Minibinder designs against a Neptunitalea glutaredoxin domain-containing protein

A lysine stood out on one helix of the target site, its long, positively charged side chain flanked by leucines and a glutamate. The target was a glutaredoxin domain-containing protein from Neptunitalea, and the sequence used may represent just one domain. The binder had 66 residues. All structures and binding outcomes here were computed, and none was measured.

Target sequence: MVAQNLDHANEKIIVYGSSDCHYCIDTKAYLEDRNIAYVFFDIDINEKALKEMLGKLKNAGISLSSVAIPVIDKEGDIFMNDGDFEEFLEKLNQ

Starting binder: SEEEDIRELMELIAAVQREWEAALRANGGEEEEEEEEEFPNSRISLRWLLRKLIEILMRRLARRNS

Predicted starting complex, target first:
């Protein structure tokens, strides 16, 4: 099999967010408490991650006027907290 | 490539500008108030996005001229 980026960026869950964001902090804690592997990118300081996040949102048909962090890429499924944080966390655990 | 990165940035900027224009039309032509926090309630404003994308583009363009 040709290498398809098997480093940490190839984890099942990518979290785009900010270290100052309450929901981002809570999301990281949730994943860590359950030993769920993830990669976190801070889109305020990582320009490449910001571009990647926006591209993924655009390709998923998600309006850029309604973006909320954390933005999740779980095995290609792009989603955000849409107002029900418990439901958002349940999707991470599936 | 540098040219592909710049093209992608310009496409993202255009997408954000279209969303801003659409938001203005939906709001009767009124501009939204300026936000004080970077990420109030974990939301990313169109103003923040546009500023960041333009900063990145300008940095890329400055590198081409150096």
């Amino acid at each position: 099999m040709v290498a398809q980026n098997l480093d940490h960026a190839n984890e099942k869950i990518i979290v785009y967010g900010s270290s100052d964001c309450h929901y981002c902090i809570d999301t990281k804690a949730y994943l860590e408490d359950r030993n769920i592997a993830y990669v976190f990118f801070d889109i305020d300081i990582n320009e490449k991650a910001l571009k990647e996040m926006l591209g993924k949102l655009k390709n998923a048909g998600i309006s850029l006027s309604s973006v909320a962090i954390p933005v999740i890429d779980k095995e290609g499924d792009i989603f955000m907290n849409d107002g029900d944080f418990e439901e958002f966390l349940e999707k991470l655990n599936q | 490539s540098e040219e592909e990165d710049i093209r992608e940035l310009m496409e993202l900027i255009a997408a954000v500008q279209r969303e801003w224009e659409a938001a203005l039309r939906a709001n009767g032509g009124e501009e939204e108030e300026e936000e004080e926090e970077e990420f109030p309630n974990s939301r990313i404003s169109l103003r923040w996005l546009l500023r960041k994308l333009i900063e990145i583009l300008m940095r890329r363009l400055a590198r081409r001229n150096s």

That lysine was the target's K51, and in the starting model it formed salt bridges with D5 and E8 on the binder's first helix. The second helix lay along the target's E47, L50 and L54, while the loop between the helices made backbone hydrogen bonds to the target's V67 and I69. Each design was built from, and compared with, the best so far, called the incumbent.

The first design combined L9T, E19D and I44L. On the binder's first helix, L9 had rested on the target's K51, and E19 had hydrogen-bonded to S63 and touched S65. The loop residue I44 had packed against the target's V67 and I69. This variant was predicted to bind more strongly, and it became the incumbent. T9 hydrogen-bonded to the target's K51, the shorter D19 hydrogen-bonded to the backbone of L64, and L44 kept the backbone bond to V67 while also reaching I43. Better polar pairing or a closer hydrophobic fit could have helped, but no single swap could be credited.

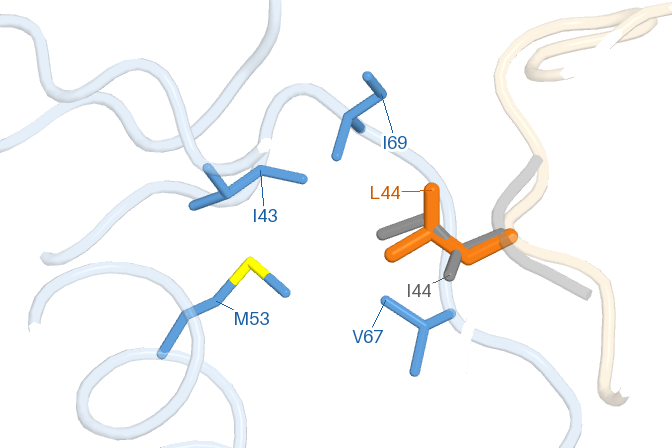
I44L beside the target's I43, M53, V67 and I69, with the old side chain in gray, the new one in orange and target residues in blue. Here and below, any dashes link polar atoms that lie close in one sampled model; the discussion ignores those that don't recur across predictions.

L46S changed a residue on the binder's second helix that had no steady target contact in the incumbent. With it in place, predicted binding was stronger, and the swap was carried forward. S46 only grazed the target's L64 and S65, and the binder's F39 lost its contacts with the target's S18 and I69, so the contacts did not explain the gain. A small polar side chain may simply have sat more comfortably beside this target loop.

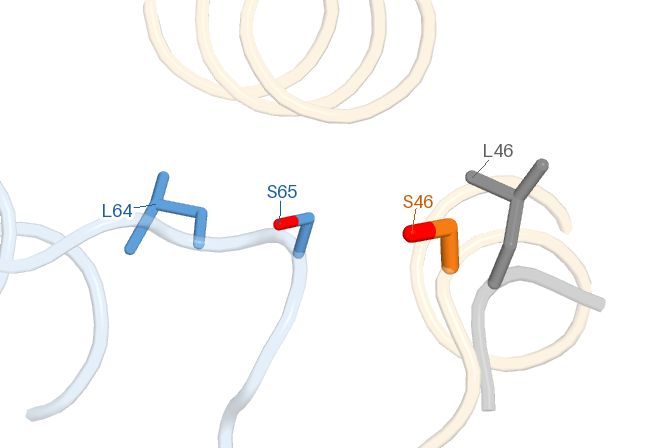
L46S near the target's L64 and S65.

The next design carried V16A, A23E and P40R. On the first helix, V16 had packed against the target's L64 and A23 had brushed S65, while P40 in the loop had no lasting contact. Grafting these onto the incumbent loosened its predicted grip. A16 still touched the target's L64, E23 lay against S65, and R40 found no partner. Alanine offers less hydrophobic surface and removing proline can make a loop more flexible, but either explanation was conjecture.

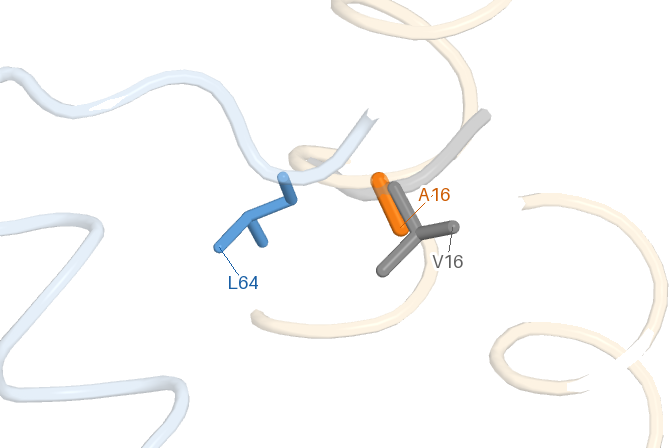
V16A next to the target's L64.

D19Y replaced the first-helix aspartate that lay against the target's L64 and hydrogen-bonded to its backbone. The D19Y variant was predicted to bind much less strongly. No reliable bound structure emerged. A small carboxylate is well suited to accepting a backbone hydrogen bond, and the bulky ring likely could neither reproduce that geometry nor fit the space.

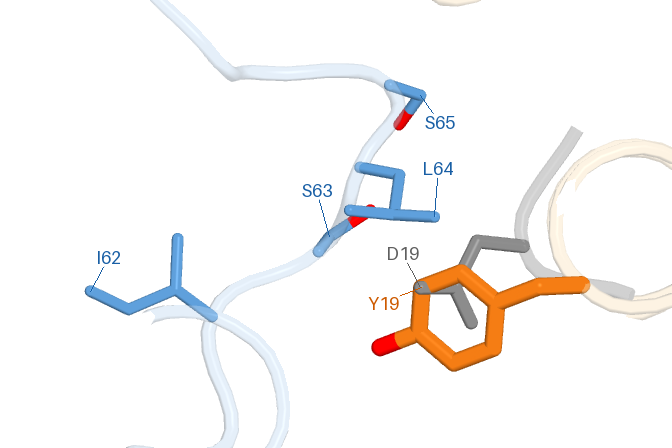
D19Y with the target's I62, S63, L64 and S65.

E30A, F39A and S42G all fell in the binder's loop. E30 had no steady partner, F39 had rested on the target's H22 and Y23, and S42 had made a backbone hydrogen bond to I69. With these swaps, predicted binding was about the same, and the incumbent stayed. A39 lost the ring's contacts, while G42 kept the backbone bond, which needs no side chain. The aromatic packing seemed dispensable, although the other swaps could have masked a cost.

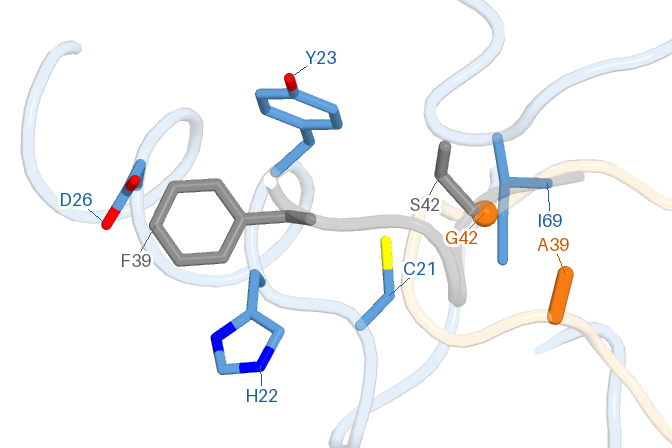
S42G and F39A with the target's C21, H22, Y23, D26 and I69.

V16F, F39L and N41R came next. The binder's V16 had touched the target's L64, F39 had touched H22 and Y23, and the loop residue N41 had hydrogen-bonded to the backbone of D20. Together the swaps weakened the modelled hold on the target. R41 formed salt bridges with the target's D20 and D44 and a hydrogen bond to S18, while L39 made no steady contact. F16 stayed on the target's L64, but the binder's D19 no longer packed there. The larger ring may have crowded that spot, and the new salt bridges did not rescue the combination.

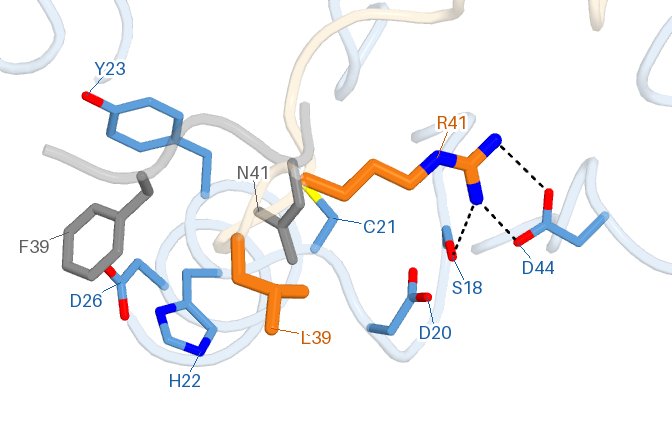
N41R and F39L among the target's S18, D20, C21, H22, Y23, D26 and D44.

L24I altered a first-helix residue with no steady target contact. The variant was expected to bind about as strongly as the incumbent and was not kept. I24 also stayed clear of the target, and a conservative swap away from the interface probably had little to disturb.

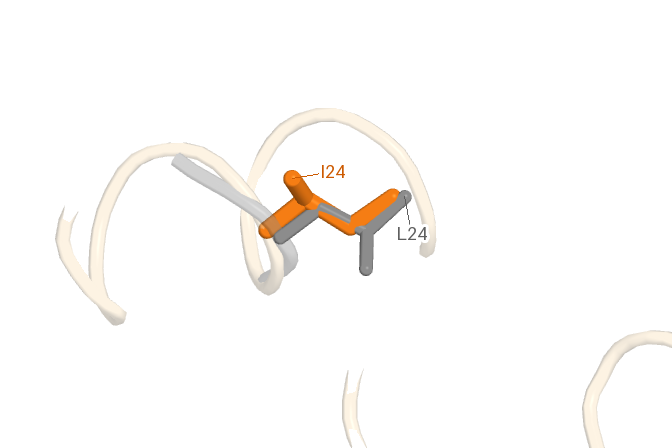
L24I, with no target residue close enough to be drawn.

Another design joined T9A, A23T and L44M. The binder's T9 had hydrogen-bonded to the target's K51, A23 had skimmed S65, and L44 had packed on V67 and I69. With these in place, predicted binding was far weaker, and the model could not place the binder with confidence. Losing the threonine hydroxyl and reshaping the loop's hydrophobic contact were both plausible causes, which this design could not separate.

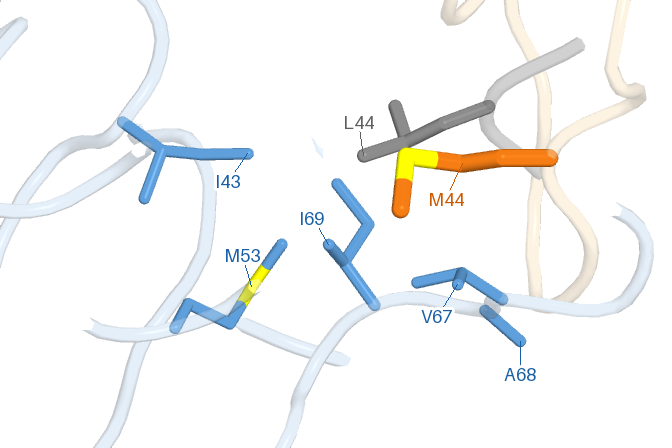
L44M with the target's I43, M53, V67, A68 and I69.

E38Q, L49Y and I56A were tried together. E38 in the loop had no steady partner, while on the second helix L49 had packed on the target's L54, and I56 on E47 and K51. Grafting them onto the incumbent greatly loosened its predicted grip. Y49 spread across the target's L50, L54 and V67 and hydrogen-bonded to the backbone of L64. A56 kept E47 but lost K51, and Q38 remained unengaged. Despite its added contacts, the tyrosine may have been too large, or the alanine too small to cover the lysine's hydrocarbon stem.

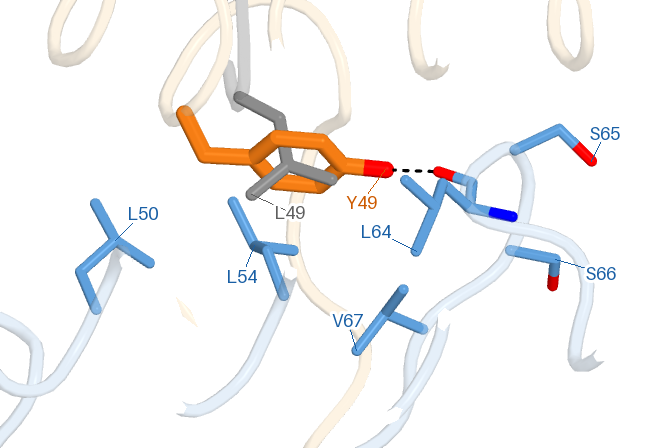
L49Y amid the target's L50, L54, L64, S65, S66 and V67.

A15V, D19E and I56Q followed. The binder's A15 had touched the target's K58, D19 had bonded to the backbone of L64, and I56 had lain across E47 and K51. This variant was predicted to bind less strongly. V15 added a contact with the target's L64, and E19 bonded to S63 and the L64 backbone but no longer packed on L64. Q56 touched E47 without reaching K51. The longer acid or the loss of isoleucine's nonpolar surface could have been responsible.

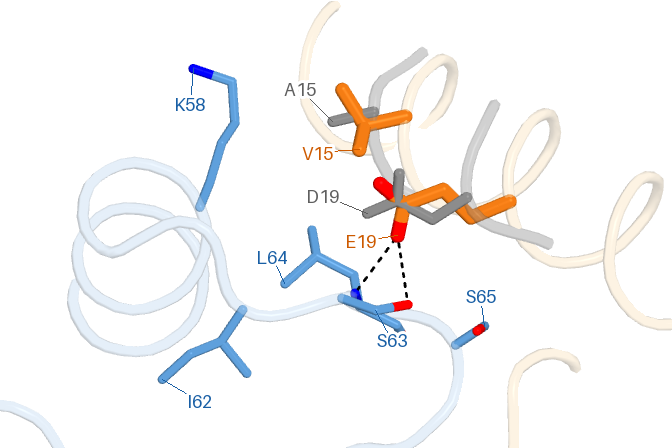
D19E and A15V with the target's K58, I62, S63, L64 and S65.

L53I changed a second-helix leucine that packed on the target's L54. With L53I in place, binding was predicted to be weaker. I53 touched the same residue, so the contacts offered no explanation. Isoleucine branches closer to the backbone, and it may have fitted the helix or the neighboring side chains less well.

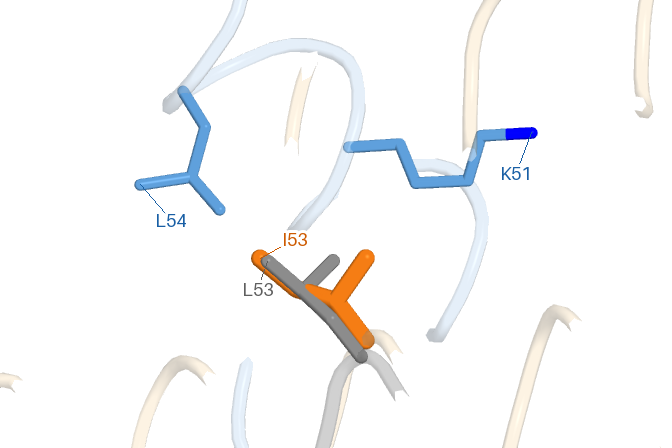
L53I beside the target's K51 and L54.

The next design held D19V, R43K and L53A. The binder's D19 had bonded to the backbone of the target's L64, R43 in the loop had lightly touched V67 and A68, and L53 had rested on L54. The swaps sharply reduced the modelled grip, leaving no dependable bound structure. Valine cannot accept a side-chain hydrogen bond, and alanine covers less than leucine. Both explanations fitted the earlier single swaps at these positions, though neither was isolated here.

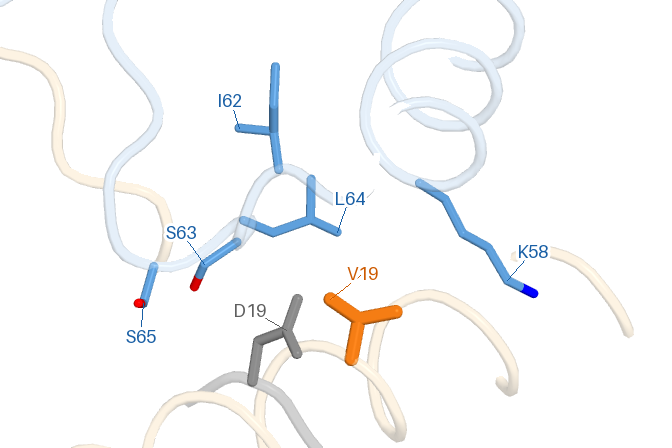
D19V with the target's K58, I62, S63, L64 and S65.

R59E reversed the charge of a second-helix residue that had formed a salt bridge with the target's E47. The variant was predicted to bind about as strongly, and the incumbent remained. E59 now sat near E47, acid beside acid, at no evident cost. Near the end of the helix, the pair may have been exposed enough for water to screen either attraction or repulsion.

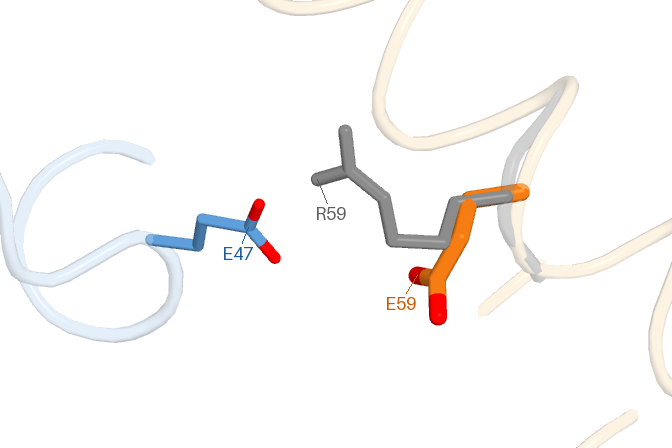
R59E near the target's E47.

F39H exchanged the loop ring that had rested on the target's H22 and Y23. With it in place, expected binding was about level with the incumbent's, and the swap was not kept. H39 instead touched and hydrogen-bonded to the target's D44. Along with the earlier design containing F39A, this suggested an adaptable position with no essential partner.

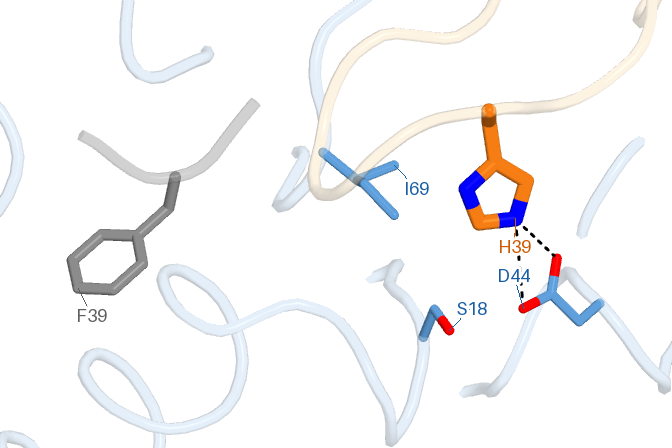
F39H with the target's S18, D44 and I69, the old binder laid onto the new pose.

L44A shortened the binder's loop leucine, which had packed on the target's V67 and I69 and made a backbone bond to V67. Grafting it onto the incumbent greatly weakened the predicted grip. A44 kept the backbone bond but lost the packing against both residues. The backbone pairing alone was apparently insufficient, and this nonpolar patch seemed to need a substantial side chain.

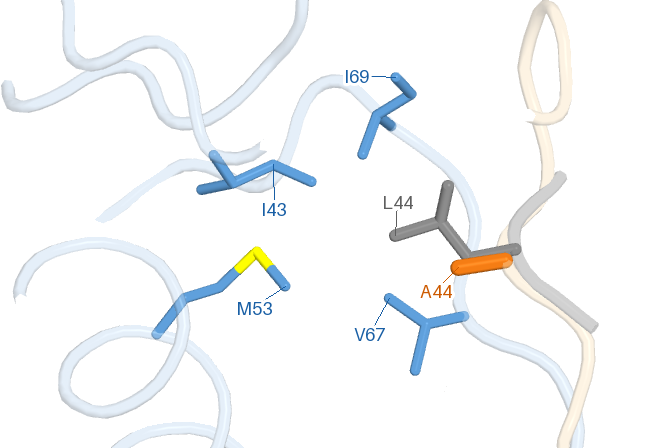
L44A facing the target's I43, M53, V67 and I69.

D5Q, S46Y and R59N were then combined. The binder's D5 had formed a salt bridge with the target's K51, S46 had grazed L64 and S65, and R59 had paired with E47. The variant was expected to bind less strongly. Q5 hydrogen-bonded to the target's K51, and the binder's E8 took up a salt bridge there, while Y46 and N59 had no steady contacts. Since position 59 had tolerated a charge reversal, the lost charge at 5 or the return of bulk at 46 seemed likelier causes.

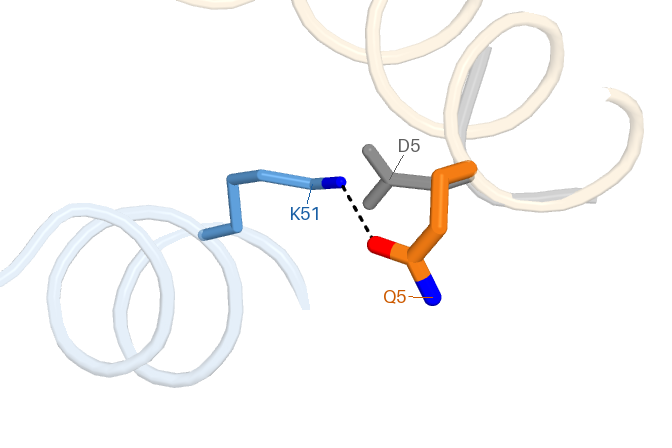
D5Q beside the target's K51.

A15G, E38N and L53G made up another design. The binder's A15 had touched the target's K58, E38 had no steady contact, and L53 had packed on L54. With these swaps, computed binding was far weaker, and no trustworthy placement was found. Glycine removes side-chain packing and tends to destabilize helices, so putting one in each helix may have undermined both fold and interface.

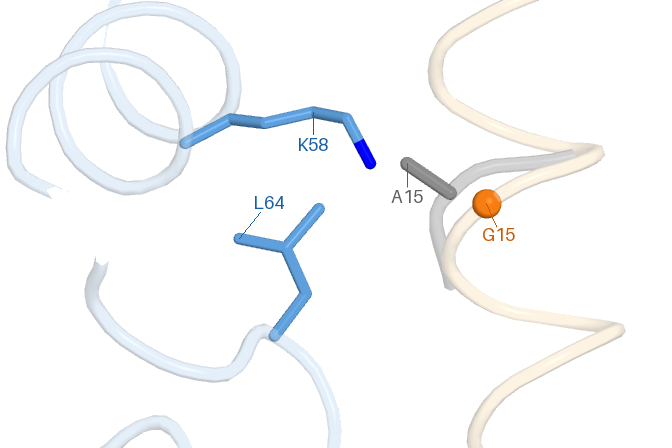
A15G with the target's K58 and L64.

L44M was also tried alone, replacing the binder leucine that packed on the target's V67 and I69. The swap loosened the predicted grip. M44 kept the backbone bond and touched the target's I43 and V67, but no longer I69. Its flexible, unbranched chain probably filled the patch less well than leucine. The loss was milder than in the earlier design containing L44M, suggesting that T9A or A23T had added to the damage there.

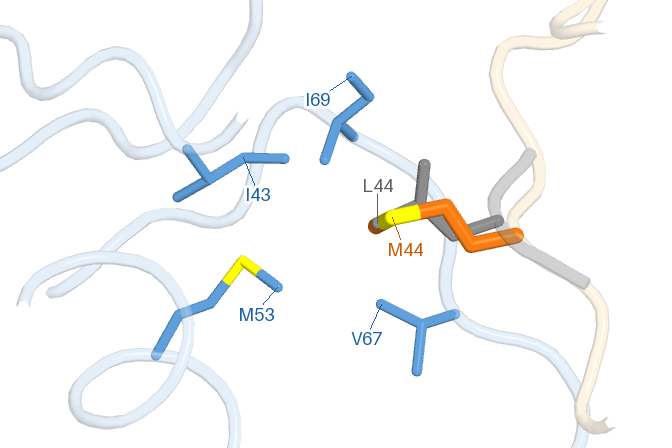
L44M against the target's I43, M53, V67 and I69.

The best design overall carried L9T, E19D, I44L and L46S. It was predicted to bind far better than the starting binder, with a confidently modelled interface.

Final binder: SEEEDIRETMELIAAVQRDWEAALRANGGEEEEEEEEEFPNSRLSSRWLLRKLIEILMRRLARRNS

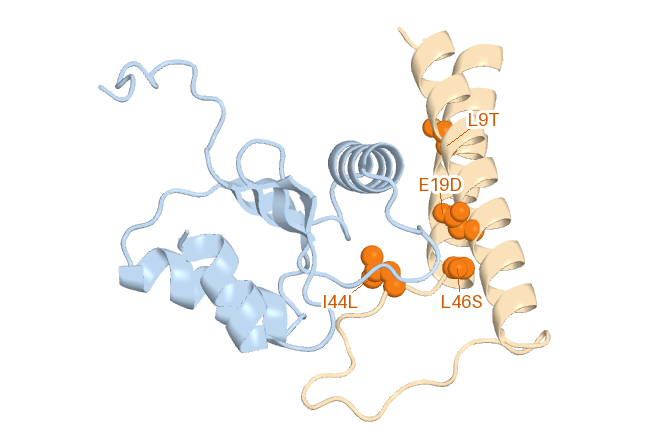
The whole final complex, with the target in pale blue, the binder in pale orange and side chains that differ from the start as orange spheres.

The predictions favored a binder that met this target with closely fitted hydrophobic side chains and small polar ones. Single swaps supported leucine at binder position 44 against the target's V67 and I69, leucine at 53 against L54, aspartate at 19 by the backbone of L64, and serine over leucine at 46. Evidence from combined swaps was less certain, but was consistent with keeping the binder's D5, T9 and I56 around the target's K51, A15 by K58, V16 on L64 and L49 on L54. The loop's backbone bonds to the target's V67 and I69 persisted in the best design, while binder positions 24, 39 and 59 tolerated substitution.

The predictions disfavored a bulky ring at binder position 19, alanine or methionine at 44, isoleucine at 53 and, more tentatively, glycine in the helices. Extra salt bridges or contacts did not reliably improve modelled binding, and side-chain size and shape appeared to matter more.